# Substitutions in a minibinder against a bacterial DUF3850 domain-containing protein

Target sequence: MNHELKTWPPYYQAIIDGKKRFEIRKNDRCFSIGDVLRLREYDPAKELDPITEKYTGRYCYVRVDYVLSDFLALEEDYVAMSITLIN

Starting binder: DDDDDGADEPEAIFYAGRGLIRKLVEEGDELTPAEIELIFDLFKSIVEQMSAEERRKLRAFLEELVANNGDPSPKRKELAERMERILAAN

Predicted starting complex, target first:
């Protein structure tokens, strides 16, 4: 299964540098081991400029290697995912 | 989409760390070696994003959970010791 996610610039950079090897997201899409995530760099600071495209144009693909769920006692569930860059 | 903010929440990161600790301490005997290594890879990556204070809180949680689980199996004892080494690094 493929999923597309916004990723803010500092987190995006950390992922492509290999410094951040996880994602934590609301479990709103049935994330599973083996899924591929398309992480699109998205700059929220540009939301006030109607002409400026908020997606920077950078993106990467990562594979989900492990999923932890049920670690928060909330109405909305979150998952913590181990990810590996795909080249 | 509007619900996807693209940023990590520090509270969620901390509780993910606690969840991984609980899984290894309480379910460690039921985990395969492959699952254990994947869990430790995730744990290391999460711990690297934490402050020294957060790591101290995780260590305290680990110690409390081990104490409350009675006499751990040799496997779970080794898993707990490995988590301690990761939390003590950096």
């Amino acid at each position: 299964m493929n999923h597309e996610l916004k990723t803010w610039p500092p987190y995006y950079q950390a992922i492509i540098d290999g410094k951040k090897r996880f994602e934590i997201r609301k479990n709103d899409r049935c994330f599973s081991i083996g899924d591929v995530l398309r992480l699109r760099e998205y700059d929220p600071a540009k939301e006030l400029d109607p002409i400026t495209e908020k997606y920077t144009g950078r993106y990467c693909y990562v594979r989900v290697d492990y999923v932890l769920s049920d670690f928060l006692a909330l109405e909305e569930d979150y998952v913590a995912m181990s990810i590996t860059l795909i080249n | 989409d509007d619900d996807d903010d693209g940023a990590d929440e520090p509270e969620a990161i901390f509780y993910a760390g606690r969840g991984l600790i609980r899984k290894l301490v309480e379910e460690g005997d039921e985990l395969t070696p492959a699952e254990i290594e994947l869990i430790f890879d995730l744990f290391k990556s999460i711990v690297e994003q934490m402050s020294a204070e957060e790591r101290r809180k995780l260590r305290a949680f680990l110690e409390e959970l081990v104490a409350n689980n009675g006499d751990p199996s040799p496997k779970r004892k080794e898993l707990a010791e490995r988590m301690e080494r990761i939390l003590a690094a950096n």

All structures and binding outcomes here are computer predictions, not measurements.

## Alanine 7 to valine, aspartate 41 to arginine

The binder's Ala7, in its N-terminal loop, rests against target Trp8 and Tyr11, while Asp41 in helix 2 grazes target Arg21. Predicted affinity falls, and the starting design remains the incumbent.

Val7 keeps both aromatic partners and Arg41 makes only glancing contacts, but neighboring loop residues lose their hold on target Lys6, Trp8 and Tyr11. Branched valine may distort the loop, though either substitution could be responsible.

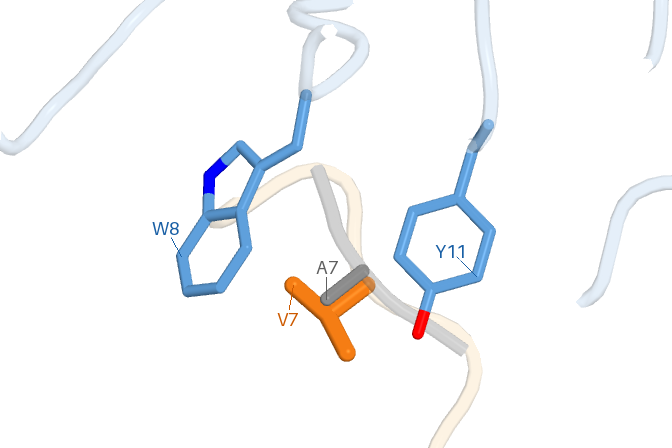
Alanine 7 to valine beside target Trp8 and Tyr11, with the old side chain gray, the new one orange and target residues blue. Each close-up shows one of several predicted models, with close polar atoms joined by dashes; some don't hold up in repeat predictions, and the text doesn't count them.

## Aspartate 3 to proline, alanine 12 to leucine

The binder's Asp3 brushes target Lys26, and Ala12 in helix 1 scarcely reaches target Ile24, Phe71 and Leu72. This mutant raises predicted affinity and becomes the incumbent.

Leu12 packs against target Ile24, Leu72 and Tyr78, whereas Pro3 only skims target Arg29. Filling a hydrophobic gap is the likelier explanation, although neither substitution is tested alone.

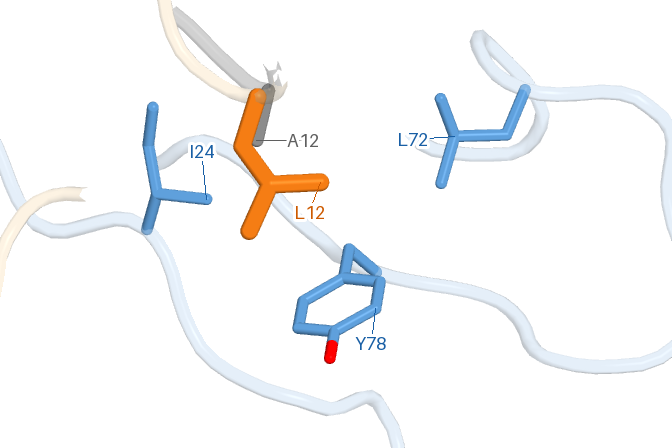
Alanine 12 to leucine with target Ile24, Leu72 and Tyr78.

## Glycine 6 to aspartate, serine 45 to tryptophan

The binder's Gly6 lies loosely near target Trp8 and Tyr11. Ser45, in helix 2, sits against target Arg21 and hydrogen-bonds to its backbone. Predicted affinity falls sharply.

Asp6 finds no stable partner, and Trp45 lies on target Lys20 and Phe22 without the hydrogen bond. The binder shifts, losing hydrophobic contacts from Leu12 and Ile13. The indole may be too bulky, but Asp6 could share the blame.

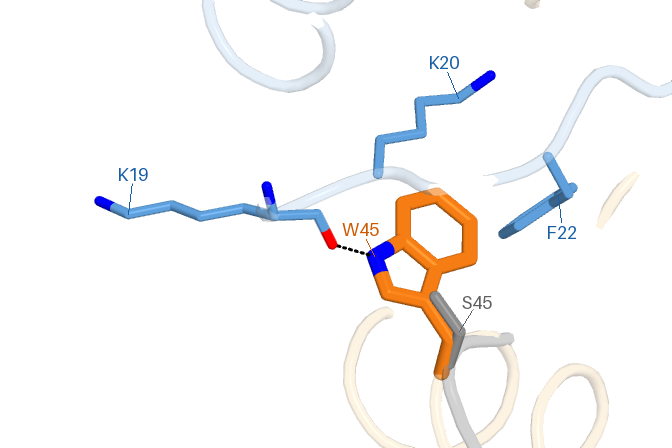
Serine 45 to tryptophan near target Lys19, Lys20 and Phe22, with the old binder overlaid on the new pose.

## Glycine 19 to alanine, leucine 38 to arginine

Gly19 of binder helix 1 is just within reach of target Leu68 and Phe71, and Leu38 of helix 2 leans on target Tyr66. Predicted affinity holds steady, so the incumbent stays.

Ala19 now packs on both its neighbors. Arg38 keeps the tyrosine contact, perhaps because its aliphatic stem can stand in for leucine.

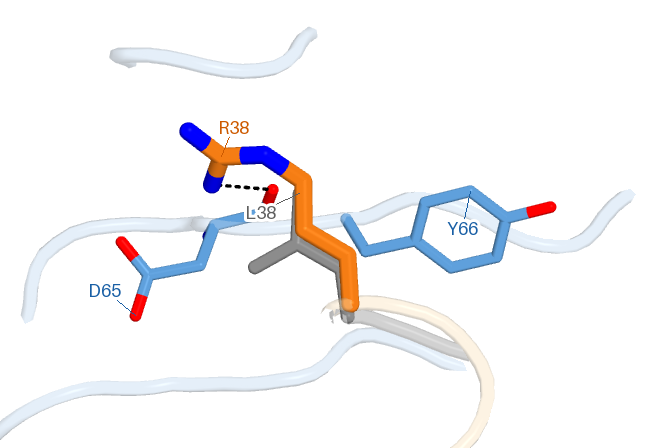
Leucine 38 to arginine beside target Asp65 and Tyr66.

## Isoleucine 39 to tryptophan

The binder's Ile39, in helix 2, also lies against target Tyr66. With tryptophan here, predicted affinity falls.

Trp39 touches the same tyrosine and gains no new partner. The contacts do not explain the loss, though the larger ring may fit less comfortably.

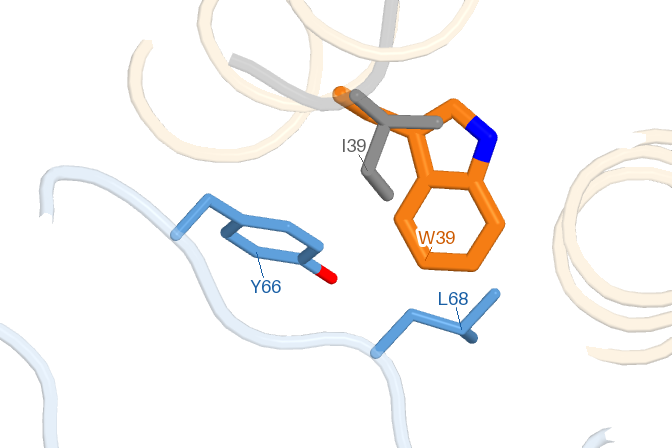
Isoleucine 39 to tryptophan with target Tyr66 and Leu68.

## Leucine 42 to lysine, glutamine 49 to tyrosine

In binder helix 2, Leu42 nestles among target Phe22, Tyr66 and Ser82. Gln49 touches target Phe22 and hydrogen-bonds to the backbone of target Lys19. The result is a steep fall in predicted affinity.

The mutant cannot be placed reliably on the target, so its contacts are unknown. Burying lysine's charge among aromatic rings would be costly, and tyrosine might disrupt the hydrogen bond; the effects cannot be separated.

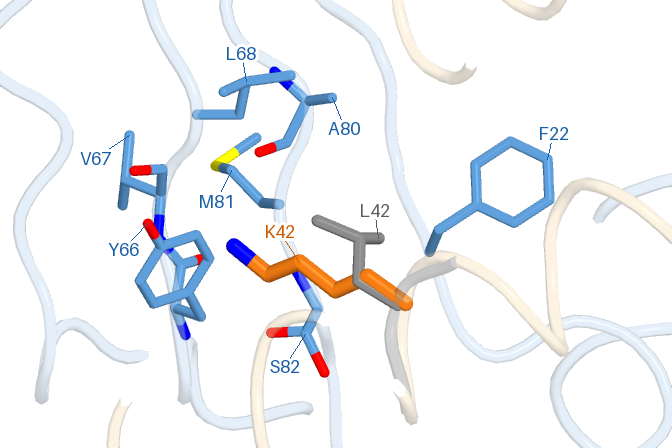
Leucine 42 to lysine, overlaid on the earlier design's pose, with target residues including Phe22, Tyr66 and Ser82.

## Aspartate 4 to proline, glutamate 54 to glycine

The binder's Asp4 forms a salt bridge with target Arg29, while Glu54 in helix 3 has no lasting target contact. Predicted affinity is essentially unchanged, and neither substitution is kept.

Neither new residue engages the target. The lost salt bridge seems dispensable, as solvent-exposed ion pairs often are.

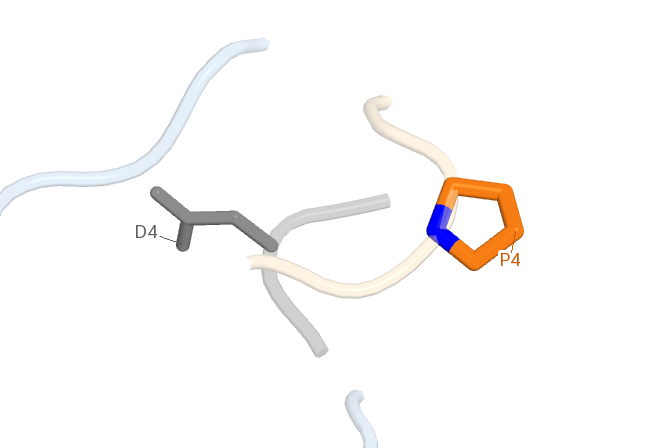
Aspartate 4 to proline, with the old binder overlaid on the new pose and no target residue close enough to draw.

## Aspartate 1 to glutamate, serine 45 to leucine

The binder's Asp1 has no regular partner, while Ser45 hydrogen-bonds to the backbone of target Arg21. Predicted affinity falls a long way.

Glu1 remains free. Leu45 packs on target Arg21 and Phe22 but has no hydroxyl to offer. The binder again shifts, and helix 1 loses contacts with target Ile24 and Leu72. Although both Ser45 mutants carry a second substitution, together they suggest that this site needs a small polar residue.

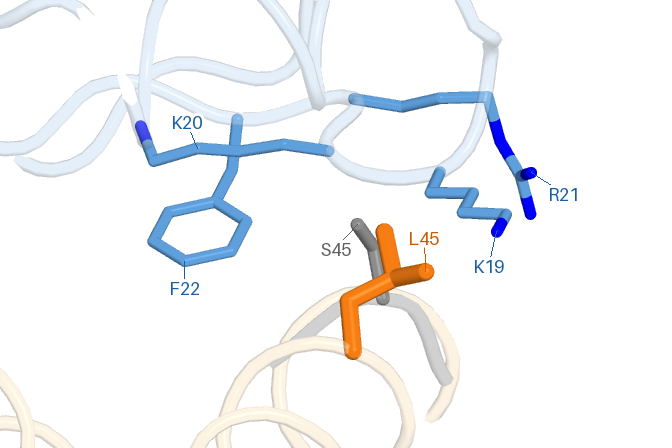
Serine 45 to leucine with target Lys19, Lys20, Arg21 and Phe22.

## Lysine 44 to glutamate, glutamine 49 to asparagine

Lys44 of binder helix 2 grazes target Arg21, and Gln49 contacts target Phe22 and the Lys19 backbone. Predicted affinity rises, making this mutant the incumbent.

Asn49 preserves both interactions, and Glu44 still only grazes the arginine, so the contacts offer no clear explanation. A negative charge may suit the target's basic stretch from Lys19 to Arg21, or the shorter amide may fit better.

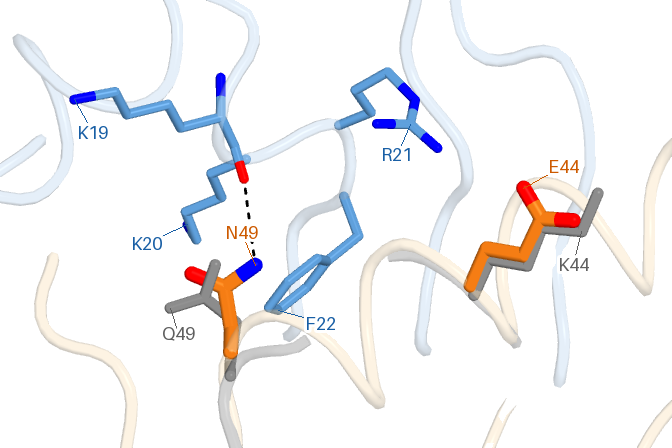
Glutamine 49 to asparagine and lysine 44 to glutamate with target Lys19, Lys20, Arg21 and Phe22.

## Isoleucine 13 to glutamine, tyrosine 15 to glutamine

In binder helix 1, Ile13 covers target Phe22 and Ile24, and Tyr15 lies on target Phe71 and Leu72. The pair of glutamines brings a fall in predicted affinity.

Both keep the same neighbors, but touching is not the same as matching. A polar amide against a nonpolar surface probably gives up water without adequate compensation.

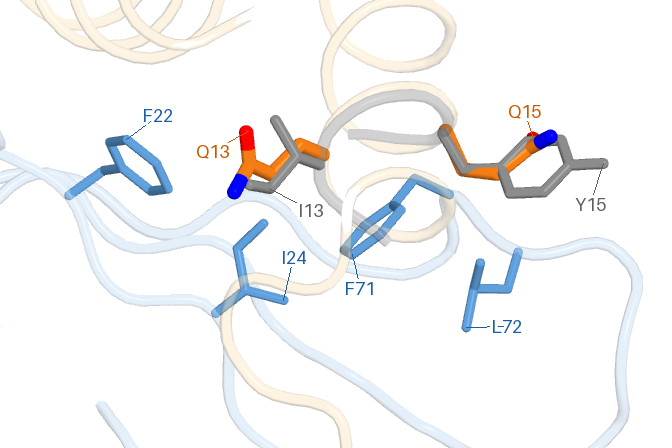
Isoleucine 13 and tyrosine 15 to glutamine with target Phe22, Ile24, Phe71 and Leu72.

## Isoleucine 39 to tyrosine

The incumbent's Ile39 rests on target Tyr66. Predicted affinity falls heavily with this substitution.

Tyr39 instead meets target Leu68 and Phe71 and hydrogen-bonds to target Asp70. The binder moves, costing Leu12, Ile13 and Tyr15 some of their packing. Taken with the tryptophan mutant, this suggests that large aromatic side chains fit position 39 poorly.

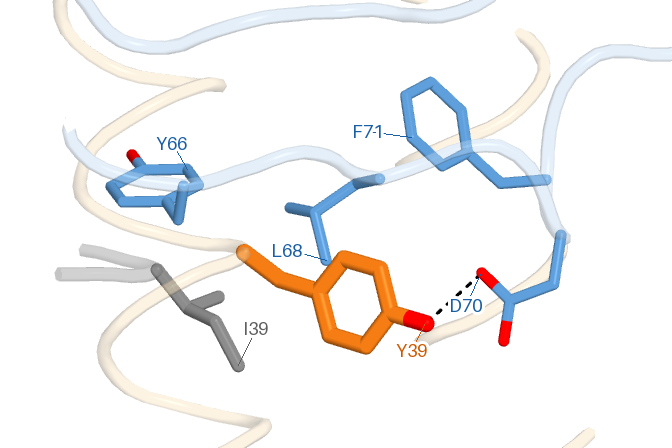
Isoleucine 39 to tyrosine with target Tyr66, Leu68, Asp70 and Phe71.

## Tyrosine 15 to glutamine

The binder's Tyr15, which contacts target Phe71 and Leu72, is now replaced alone. Predicted affinity barely moves, and the incumbent stands.

Gln15 retains both contacts. Its tolerance points to the substitution of Ile13 as the main liability in the double glutamine mutant.

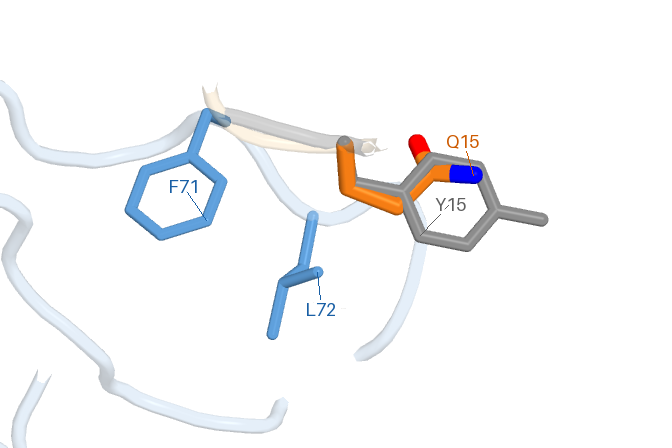
Tyrosine 15 to glutamine beside target Phe71 and Leu72.

## Aspartate 4 to proline, arginine 22 to asparagine

In this incumbent, Asp4 touches target Lys6 and pairs with target Arg25. The binder's Arg22, in helix 1, has no persistent target contact. There is no appreciable change in predicted affinity, and both substitutions are dropped.

Pro4 settles against target Trp8, while Asn22 stays clear. Again the salt bridge appears expendable, perhaps offset here by the new packing.

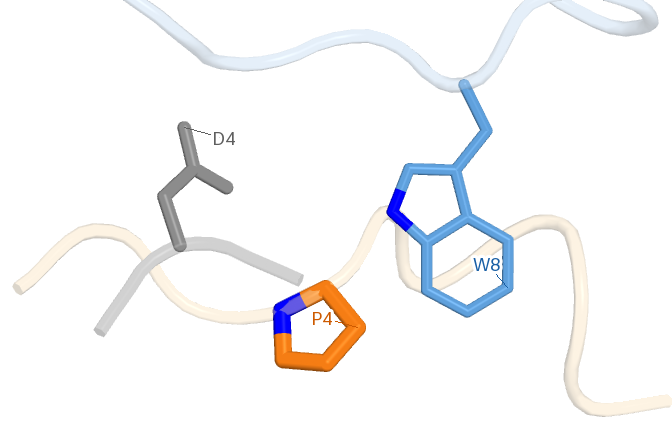
Aspartate 4 to proline beside target Trp8, with the old binder overlaid on the new pose.

## Glycine 6 to proline

The binder's Gly6 only lightly touches target Lys6, Thr7, Trp8, Tyr11 and Arg25. Proline produces a rise in predicted affinity and is carried forward.

Its ring packs against target Lys6, Trp8, Tyr11 and Arg25. Nearby, binder Asp4 gains a backbone hydrogen bond and Asp5 a salt bridge, both with target Lys6. Proline probably stiffens the loop while supplying a nonpolar face for the aromatic rings, which the earlier aspartate could not offer.

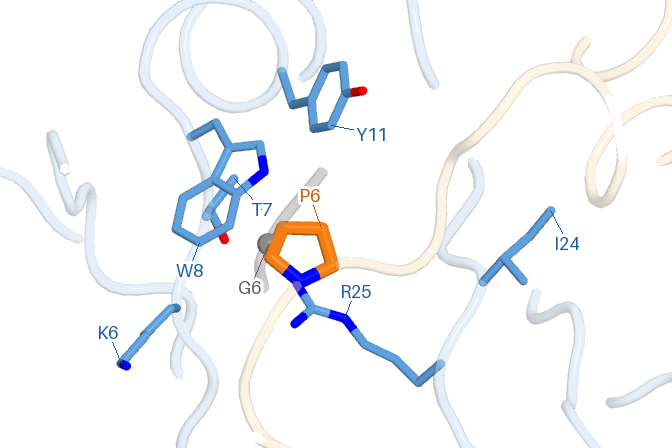
Glycine 6 to proline with target Lys6, Thr7, Trp8, Tyr11, Ile24 and Arg25.

## Glycine 19 to alanine

The binder's Gly19, skimming target Leu68 and Phe71, is changed by itself. Predicted affinity stays level, so glycine remains.

Ala19 packs on both residues, as before. There is apparently room for a methyl group but little reward for it.

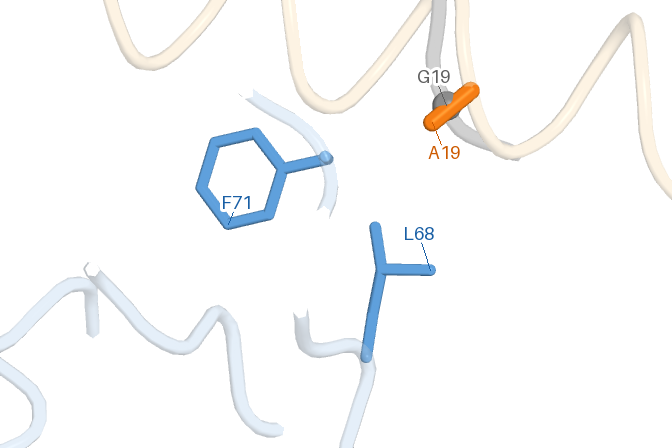
Glycine 19 to alanine beside target Leu68 and Phe71.

## Proline 33 to aspartate

Pro33, in binder helix 2, makes no sustained contact with the target. The mutant matches the incumbent in predicted affinity and is not adopted.

Asp33 likewise finds no partner, consistent with a position outside the interface.

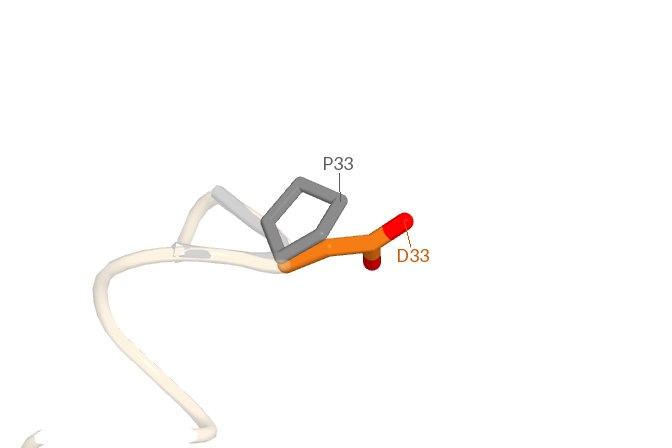
Proline 33 to aspartate, with no target residue near enough to draw.

## What the target wants

The best design carries Pro3, Pro6, Leu12, Glu44 and Asn49. Its modelled interface is confident, and its predicted affinity is far above that of the start.

Final binder: DDPDDPADEPELIFYAGRGLIRKLVEEGDELTPAEIELIFDLFESIVENMSAEERRKLRAFLEELVANNGDPSPKRKELAERMERILAAN

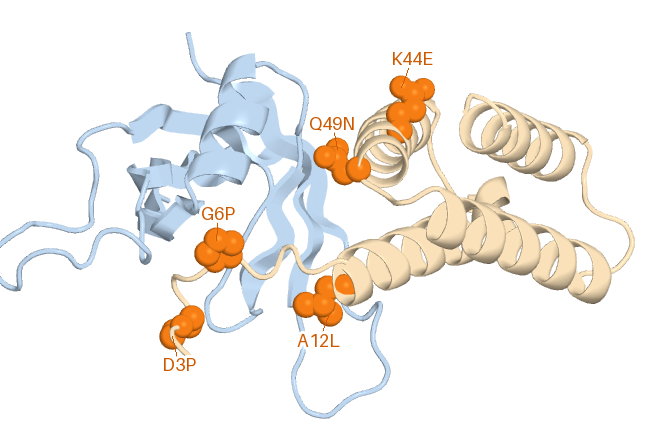
The final complex, with the target pale blue, the binder pale orange and side chains that differ from the start as orange spheres.

The predictions favor aliphatic side chains over the target's hydrophobic surface: binder Leu12 against Ile24, Leu72 and Tyr78, Ile13 against Phe22 and Ile24, and Ile39 and Leu42 against Tyr66. In the binder's loop they favor proline at position 6, beside target Trp8 and Tyr11.

Along the target's Lys19 to Arg21 stretch, they favor compact hydrogen-bonding groups, binder Ser45 and Asn49, with acidic residues nearby. Binder positions 4, 15, 19 and 38 tolerate the substitutions tried.

The choices to avoid are large aromatics at binder position 39 and, on evidence from paired substitutions, bulk at 45, a polar residue at 13 and a charge at 42. Added contacts appear to help only when they leave the rest of the interface seated.